Biochemist: The target is a helix-turn-helix domain-containing protein from Lactobacillus, or possibly one domain of it. What is the site like?

Structural biologist: It is a largely polar surface of helices and neighbouring loops, with both acidic and basic side chains. The structures are predicted, and every outcome is computed from them rather than measured.

Biochemist: The target sequence is MPIEERLEKTQKEIESEIRIAMLEKDTTQSQLAEDLNLSKNVVSEAVRGYNTPRAKKARKKIRRWLGMEESNE

The starting minibinder is MAKKKKSKKHNRSKKVERLIEKFENTLEDVFDYLEHLELEDPGSPQYSEVYELQDKFIEVFHELEENDFSEKEIAALLDEMQEEFERIVNQ

This is the structural model for those sequences.
């Protein structure tokens, strides 16, 4: 059930997954904002798992930067 | 100029725009403080308070961007955020 599992993924699970990847890369949200040329608020929205279009777009960039397995969300 | 451009300029007063900008800047100060706690005192009891404050006011910021609010409404929301933030910082 990959699609249903993705749809049931909570904002907390999204945030935890990204924060673990950030620790593995030894980076911070401020560093991501600088490296990806994103505002700090947009990075925070993305990391927190917000479902707005700008948060989703930023999250795709962040996940790619961190080398995470893809999510279309 | 004979051609009419879309008349979207001045949808908001200059005062409203400045207040929204101040709101966004204050929200970045909240971000910076939260990150400071995460890096230097991750067990801080203040962490959950700042986290929830940021979460609340990010949502307010989205509402301010998408809807028409009066100067007084925006100023009150900004004051609320600043007061809550100052209380957390000064405890």

That is our template, the best design so far, on which substitutions are made. How does L27Y/E38D do?

Structural biologist: It scores below the template. On the binder's first helix, tyrosine 27 rests against target N41 as leucine did, and the shorter aspartate at 38 keeps the salt bridge to target R19. With both contacts retained, the cause is unclear.

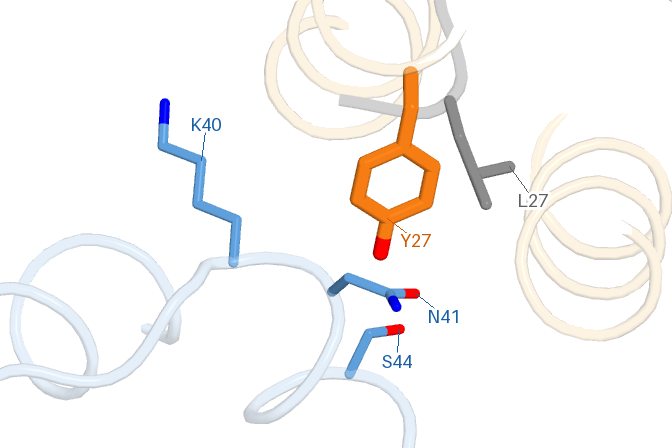
L27Y beside target K40, N41 and S44, with the old side chain gray, the new one orange and target residues blue. Here and below, any dashes link polar atoms that lie close in one sampled model; the discussion ignores those that don't recur across predictions.

Biochemist: What about E38K/E65F?

Structural biologist: That falls far below, with no reliable placement on the target. Binder E38 paired with target R19, and E65, on the second helix, with target R54. Lysine may repel the first arginine, and phenylalanine offers no charge to the second.

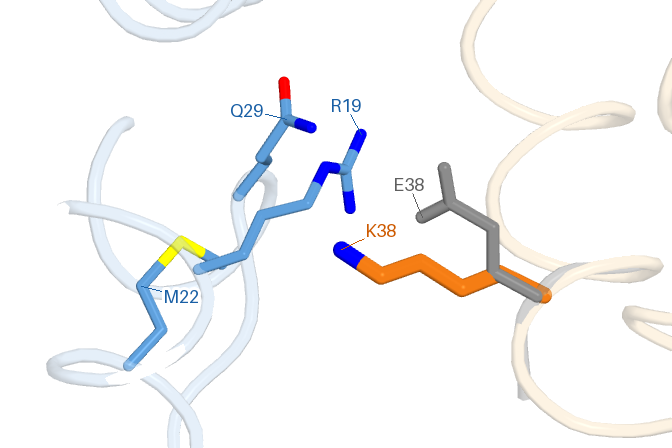
E38K, overlaid on the template's pose, with target R19, M22 and Q29.

Biochemist: And D55P/E65V?

Structural biologist: It scores far below the template. Binder D55, on the second helix, made a salt bridge to target R48 and hydrogen bonds to target Y50. Proline merely leans on them and may distort the helix, while valine loses the bridge to target R54. Contacts shift nearby too, bringing binder E59 close to the like-charged target E45.

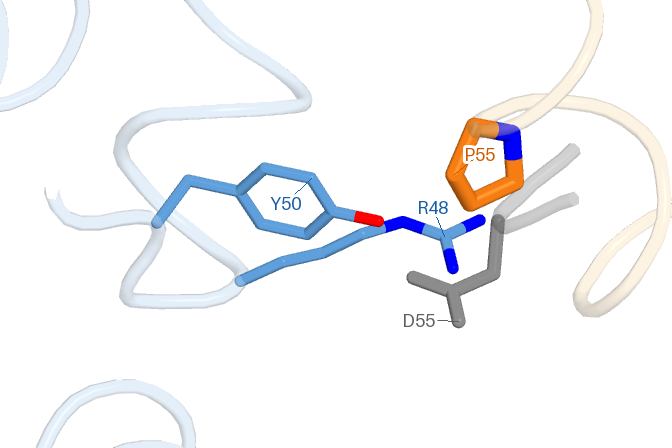
D55P with target R48 and Y50.

Biochemist: Where does E24Q/E38M land?

Structural biologist: Far below, and the model cannot settle on a binding mode. Binder E24, on the first helix, only grazed target N41, whereas E38 paired with target R19. Losing that pair to neutral methionine is the likelier cause, though the two substitutions are not separated.

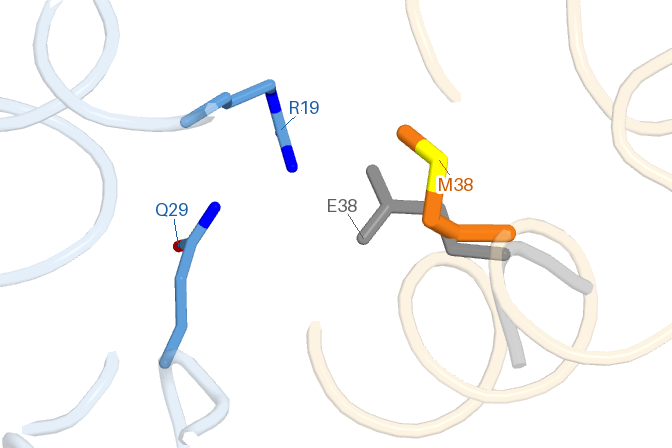
E38M with target R19 and Q29.

Biochemist: How about E35G/I58R?

Structural biologist: This design also scores far below, without a dependable pose. Binder E35, on the first helix, hydrogen-bonded to the backbone of target Q29 and S30 and to the serine's side chain, which glycine cannot reproduce. Binder I58, on the second helix, lay against target E45 and Y50, where a long, charged arginine may fit poorly.

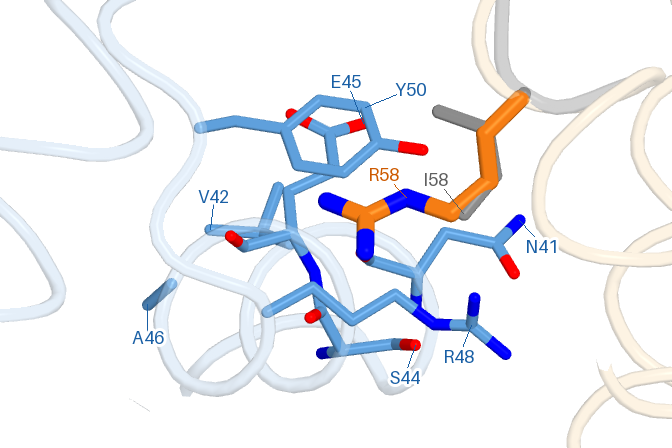
I58R, overlaid on the template's pose, with target N41, S44, E45, R48 and Y50 among its neighbours.

Biochemist: What happens with E24V/L39M?

Structural biologist: The score drops far below the template's, and the placement is uncertain. Binder E24 brushed target N41, and L39, on the first helix, rested on target T28. Such modest contacts do not readily explain so large a fall.

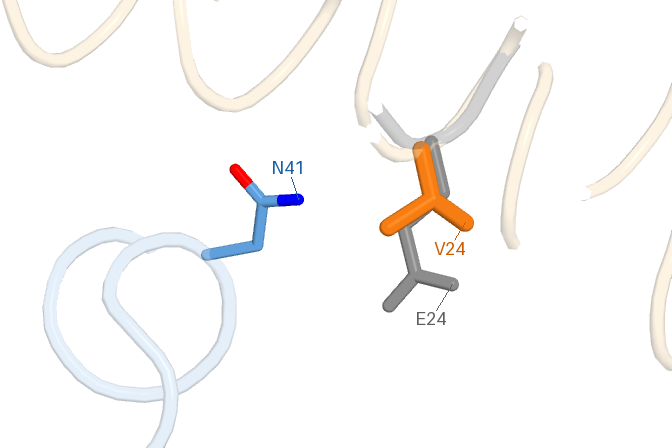
E24V, overlaid on the template's pose, with target N41.

Biochemist: And Q54M/E65G?

Structural biologist: It ends up far below, with no convincing complex. Binder Q54, on the second helix, hydrogen-bonded to target S44 and R48, and methionine lacks the amide for that. Glycine removes the bridge to target R54 and may loosen the helix.

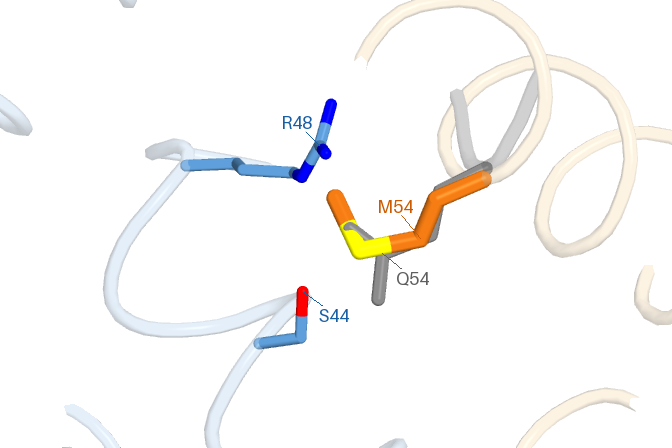
Q54M, overlaid on the template's pose, with target S44 and R48.

Biochemist: How does E38I/E65D compare?

Structural biologist: It scores far below, again without a trustworthy pose. Isoleucine cannot form a salt bridge with target R19. Aspartate keeps the charge that paired with target R54 but has less reach. Either could contribute.

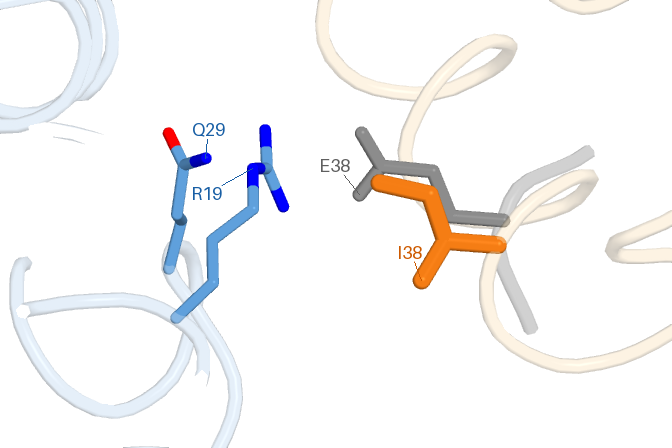
E38I with target R19 and Q29.

Biochemist: What of D32E/E59R?

Structural biologist: That one scores below the template. On the first helix, glutamate 32 preserves aspartate's salt bridge to target K40 and adds packing. On the second, position 59 had no stable contact, and arginine now lies against target Y50. Binder L27 loses its packing on target N41, but the contacts offer no clear explanation.

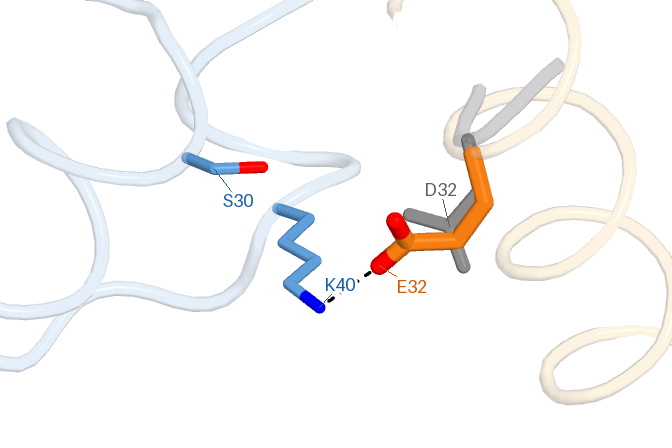
D32E with target S30 and K40.

Biochemist: And F31Q/E35H?

Structural biologist: Far below is where it scores, with no reliable docking. Binder F31, on the first helix, sat among target Q29, S30, K40 and S44, and glutamine probably cannot fill that space as the ring did. Histidine replaces the carboxylate that hydrogen-bonded to target Q29 and S30.

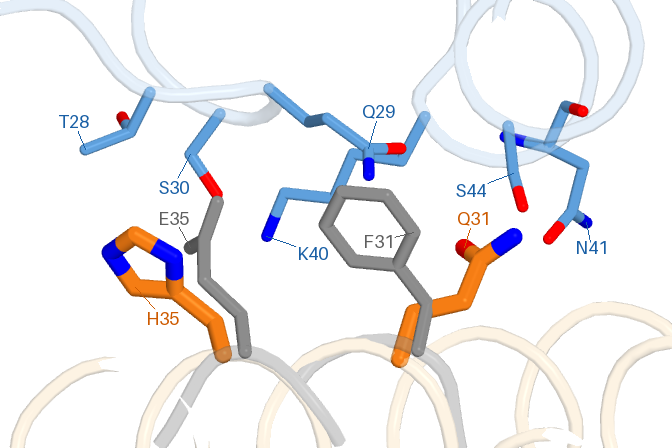
F31Q/E35H, overlaid on the template's pose, with target T28, Q29, S30, K40, N41 and S44.

Biochemist: How does F61L/H62I fare?

Structural biologist: It scores above the template and takes its place. Both positions are on the second helix. Binder H62 only skimmed target T52 and R54, whereas isoleucine nestles against target E45, Y50 and T52. Leucine 61 makes only glancing contacts, as phenylalanine did, and binder E59 now packs against target Y50. A snugger nonpolar fit plausibly helps, though neither substitution is tested alone.

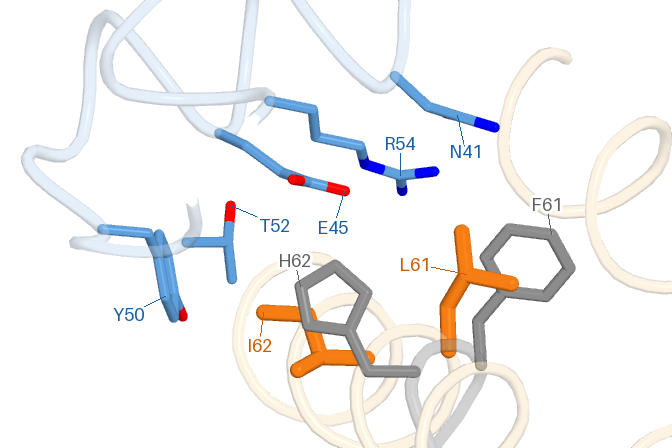
F61L/H62I with target N41, E45, Y50, T52 and R54.

Biochemist: What does T26A/L27G do?

Structural biologist: This pair scores above the new template and is carried forward too. Neither threonine nor alanine at binder position 26, on the first helix, makes a lasting contact, and glycine 27 just grazes target N41, where leucine packed. Binder E59 gains a hydrogen bond to target Y50, while Q54 loses one to target S44. Less bulk at 27 may let the helices settle differently, which would fit the tyrosine result, but both were paired substitutions.

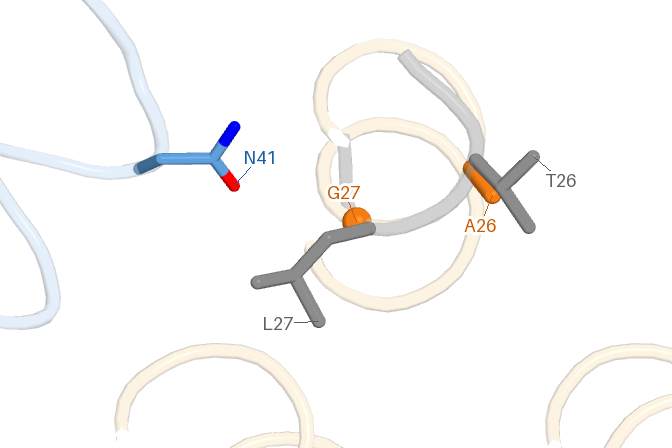
T26A/L27G with target N41.

Biochemist: And D32Q/E35D?

Structural biologist: It scores far below that template, and no pose is dependable. Glutamine removes the charge that paired with target K40. Aspartate stays acidic but may be too short for the hydrogen bonds to target Q29 and S30.

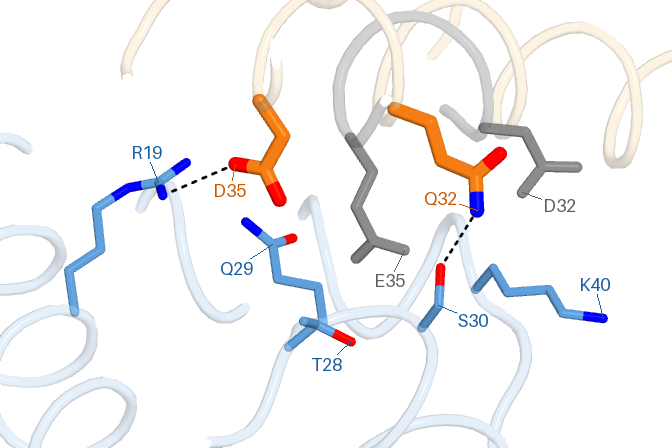
D32Q/E35D with target R19, T28, Q29, S30 and K40.

Biochemist: Where does D32E/Y51I come out?

Structural biologist: Far below the template. Glutamate again keeps the bridge to target K40. Binder Y51, on the second helix, hydrogen-bonded to and packed against target E15 and R48, while isoleucine hardly reaches the arginine. Packing by binder L39, Q54 and I62 also thins. Losing the tyrosine is the likelier cause, although both designs carrying D32E score below their templates.

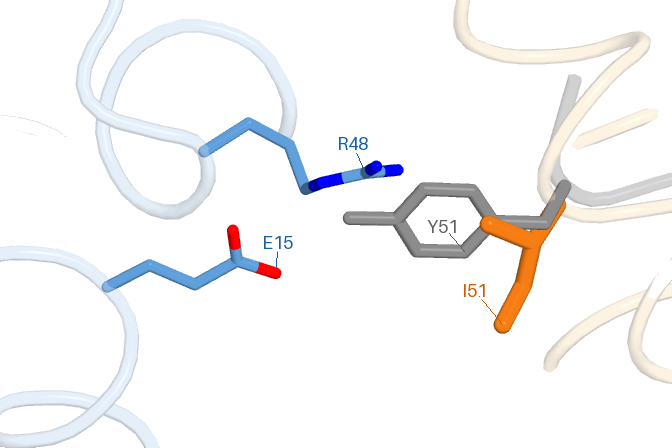
Y51I with target E15 and R48.

Biochemist: How about E28Q/E35R?

Structural biologist: The design scores far below, with its placement unresolved. Binder E28, on the first helix, lay against target K40, and glutamine removes its complementary charge. Arginine at 35 cannot accept hydrogen bonds from the backbone of target Q29 and S30 as glutamate did.

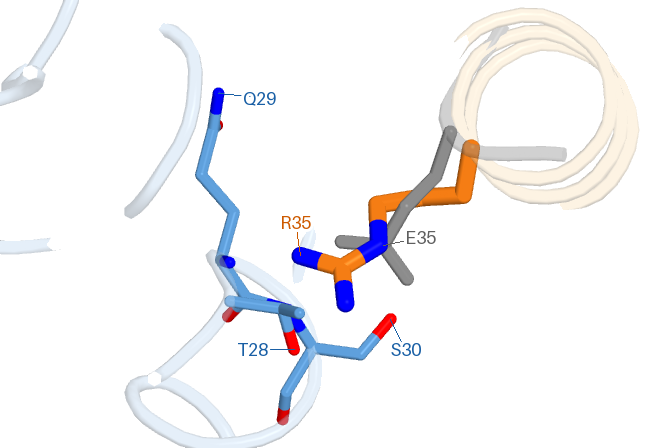
E35R, overlaid on the template's pose, with target T28, Q29 and S30.

Biochemist: And F31Y/D32S?

Structural biologist: It comes in far below the template. Tyrosine keeps the packing on target Q29 and K40 but loses S30 and S44, perhaps because its hydroxyl shifts the ring. Serine reduces the salt bridge with target K40 to a hydrogen bond. Binder E35 and Q54 gain hydrogen bonds, but L39 and D55 lose packing.

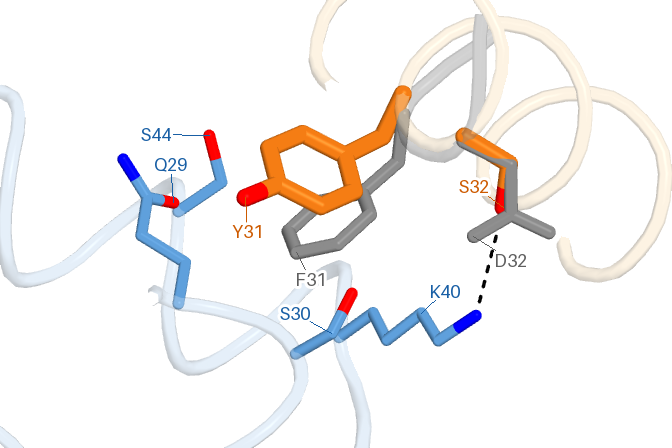
F31Y/D32S with target Q29, S30, K40 and S44.

Biochemist: Which design is best overall?

Structural biologist: The one carrying T26A/L27G/F61L/H62I. It scores far above the start, with a confidently predicted interface. Its sequence is MAKKKKSKKHNRSKKVERLIEKFENAGEDVFDYLEHLELEDPGSPQYSEVYELQDKFIEVLIELEENDFSEKEIAALLDEMQEEFERIVNQ

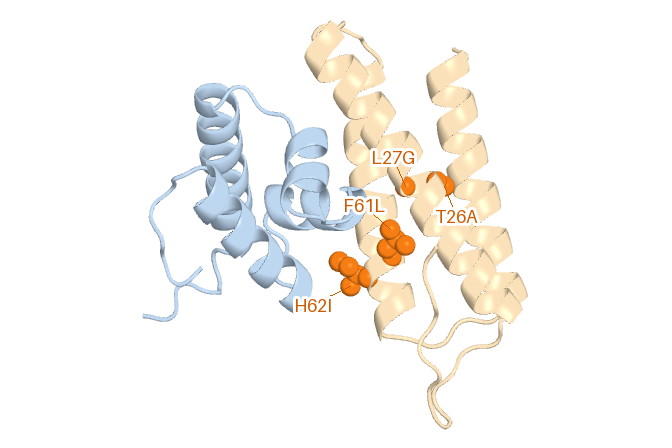
The final complex, with the target pale blue, the binder pale orange and side chains that differ from the start as orange spheres.

Biochemist: So what does this target want from a binder?

Structural biologist: The predictions favor acidic side chains facing its basic ones: binder D32 at target K40, E38 at R19 and D55 at R48. On the first helix, they also favor phenylalanine at 31 for packing, a full-length glutamate at 35 for the backbone of target Q29 and S30, and little bulk at 26 and 27.

On the second helix, they favor binder Y51 against target E15 and R48, with Q54 hydrogen-bonding to that arginine. Aliphatic I58 and I62 cover target E45 and Y50, and L61 rests on target N41. Binder E65 seems worth keeping, although its starting salt bridge is not among the final contacts.

They disfavor removing or reversing those acidic charges, replacing the aromatics at 31 and 51, and putting proline at 55. Since every design changes two residues, these preferences remain inferences.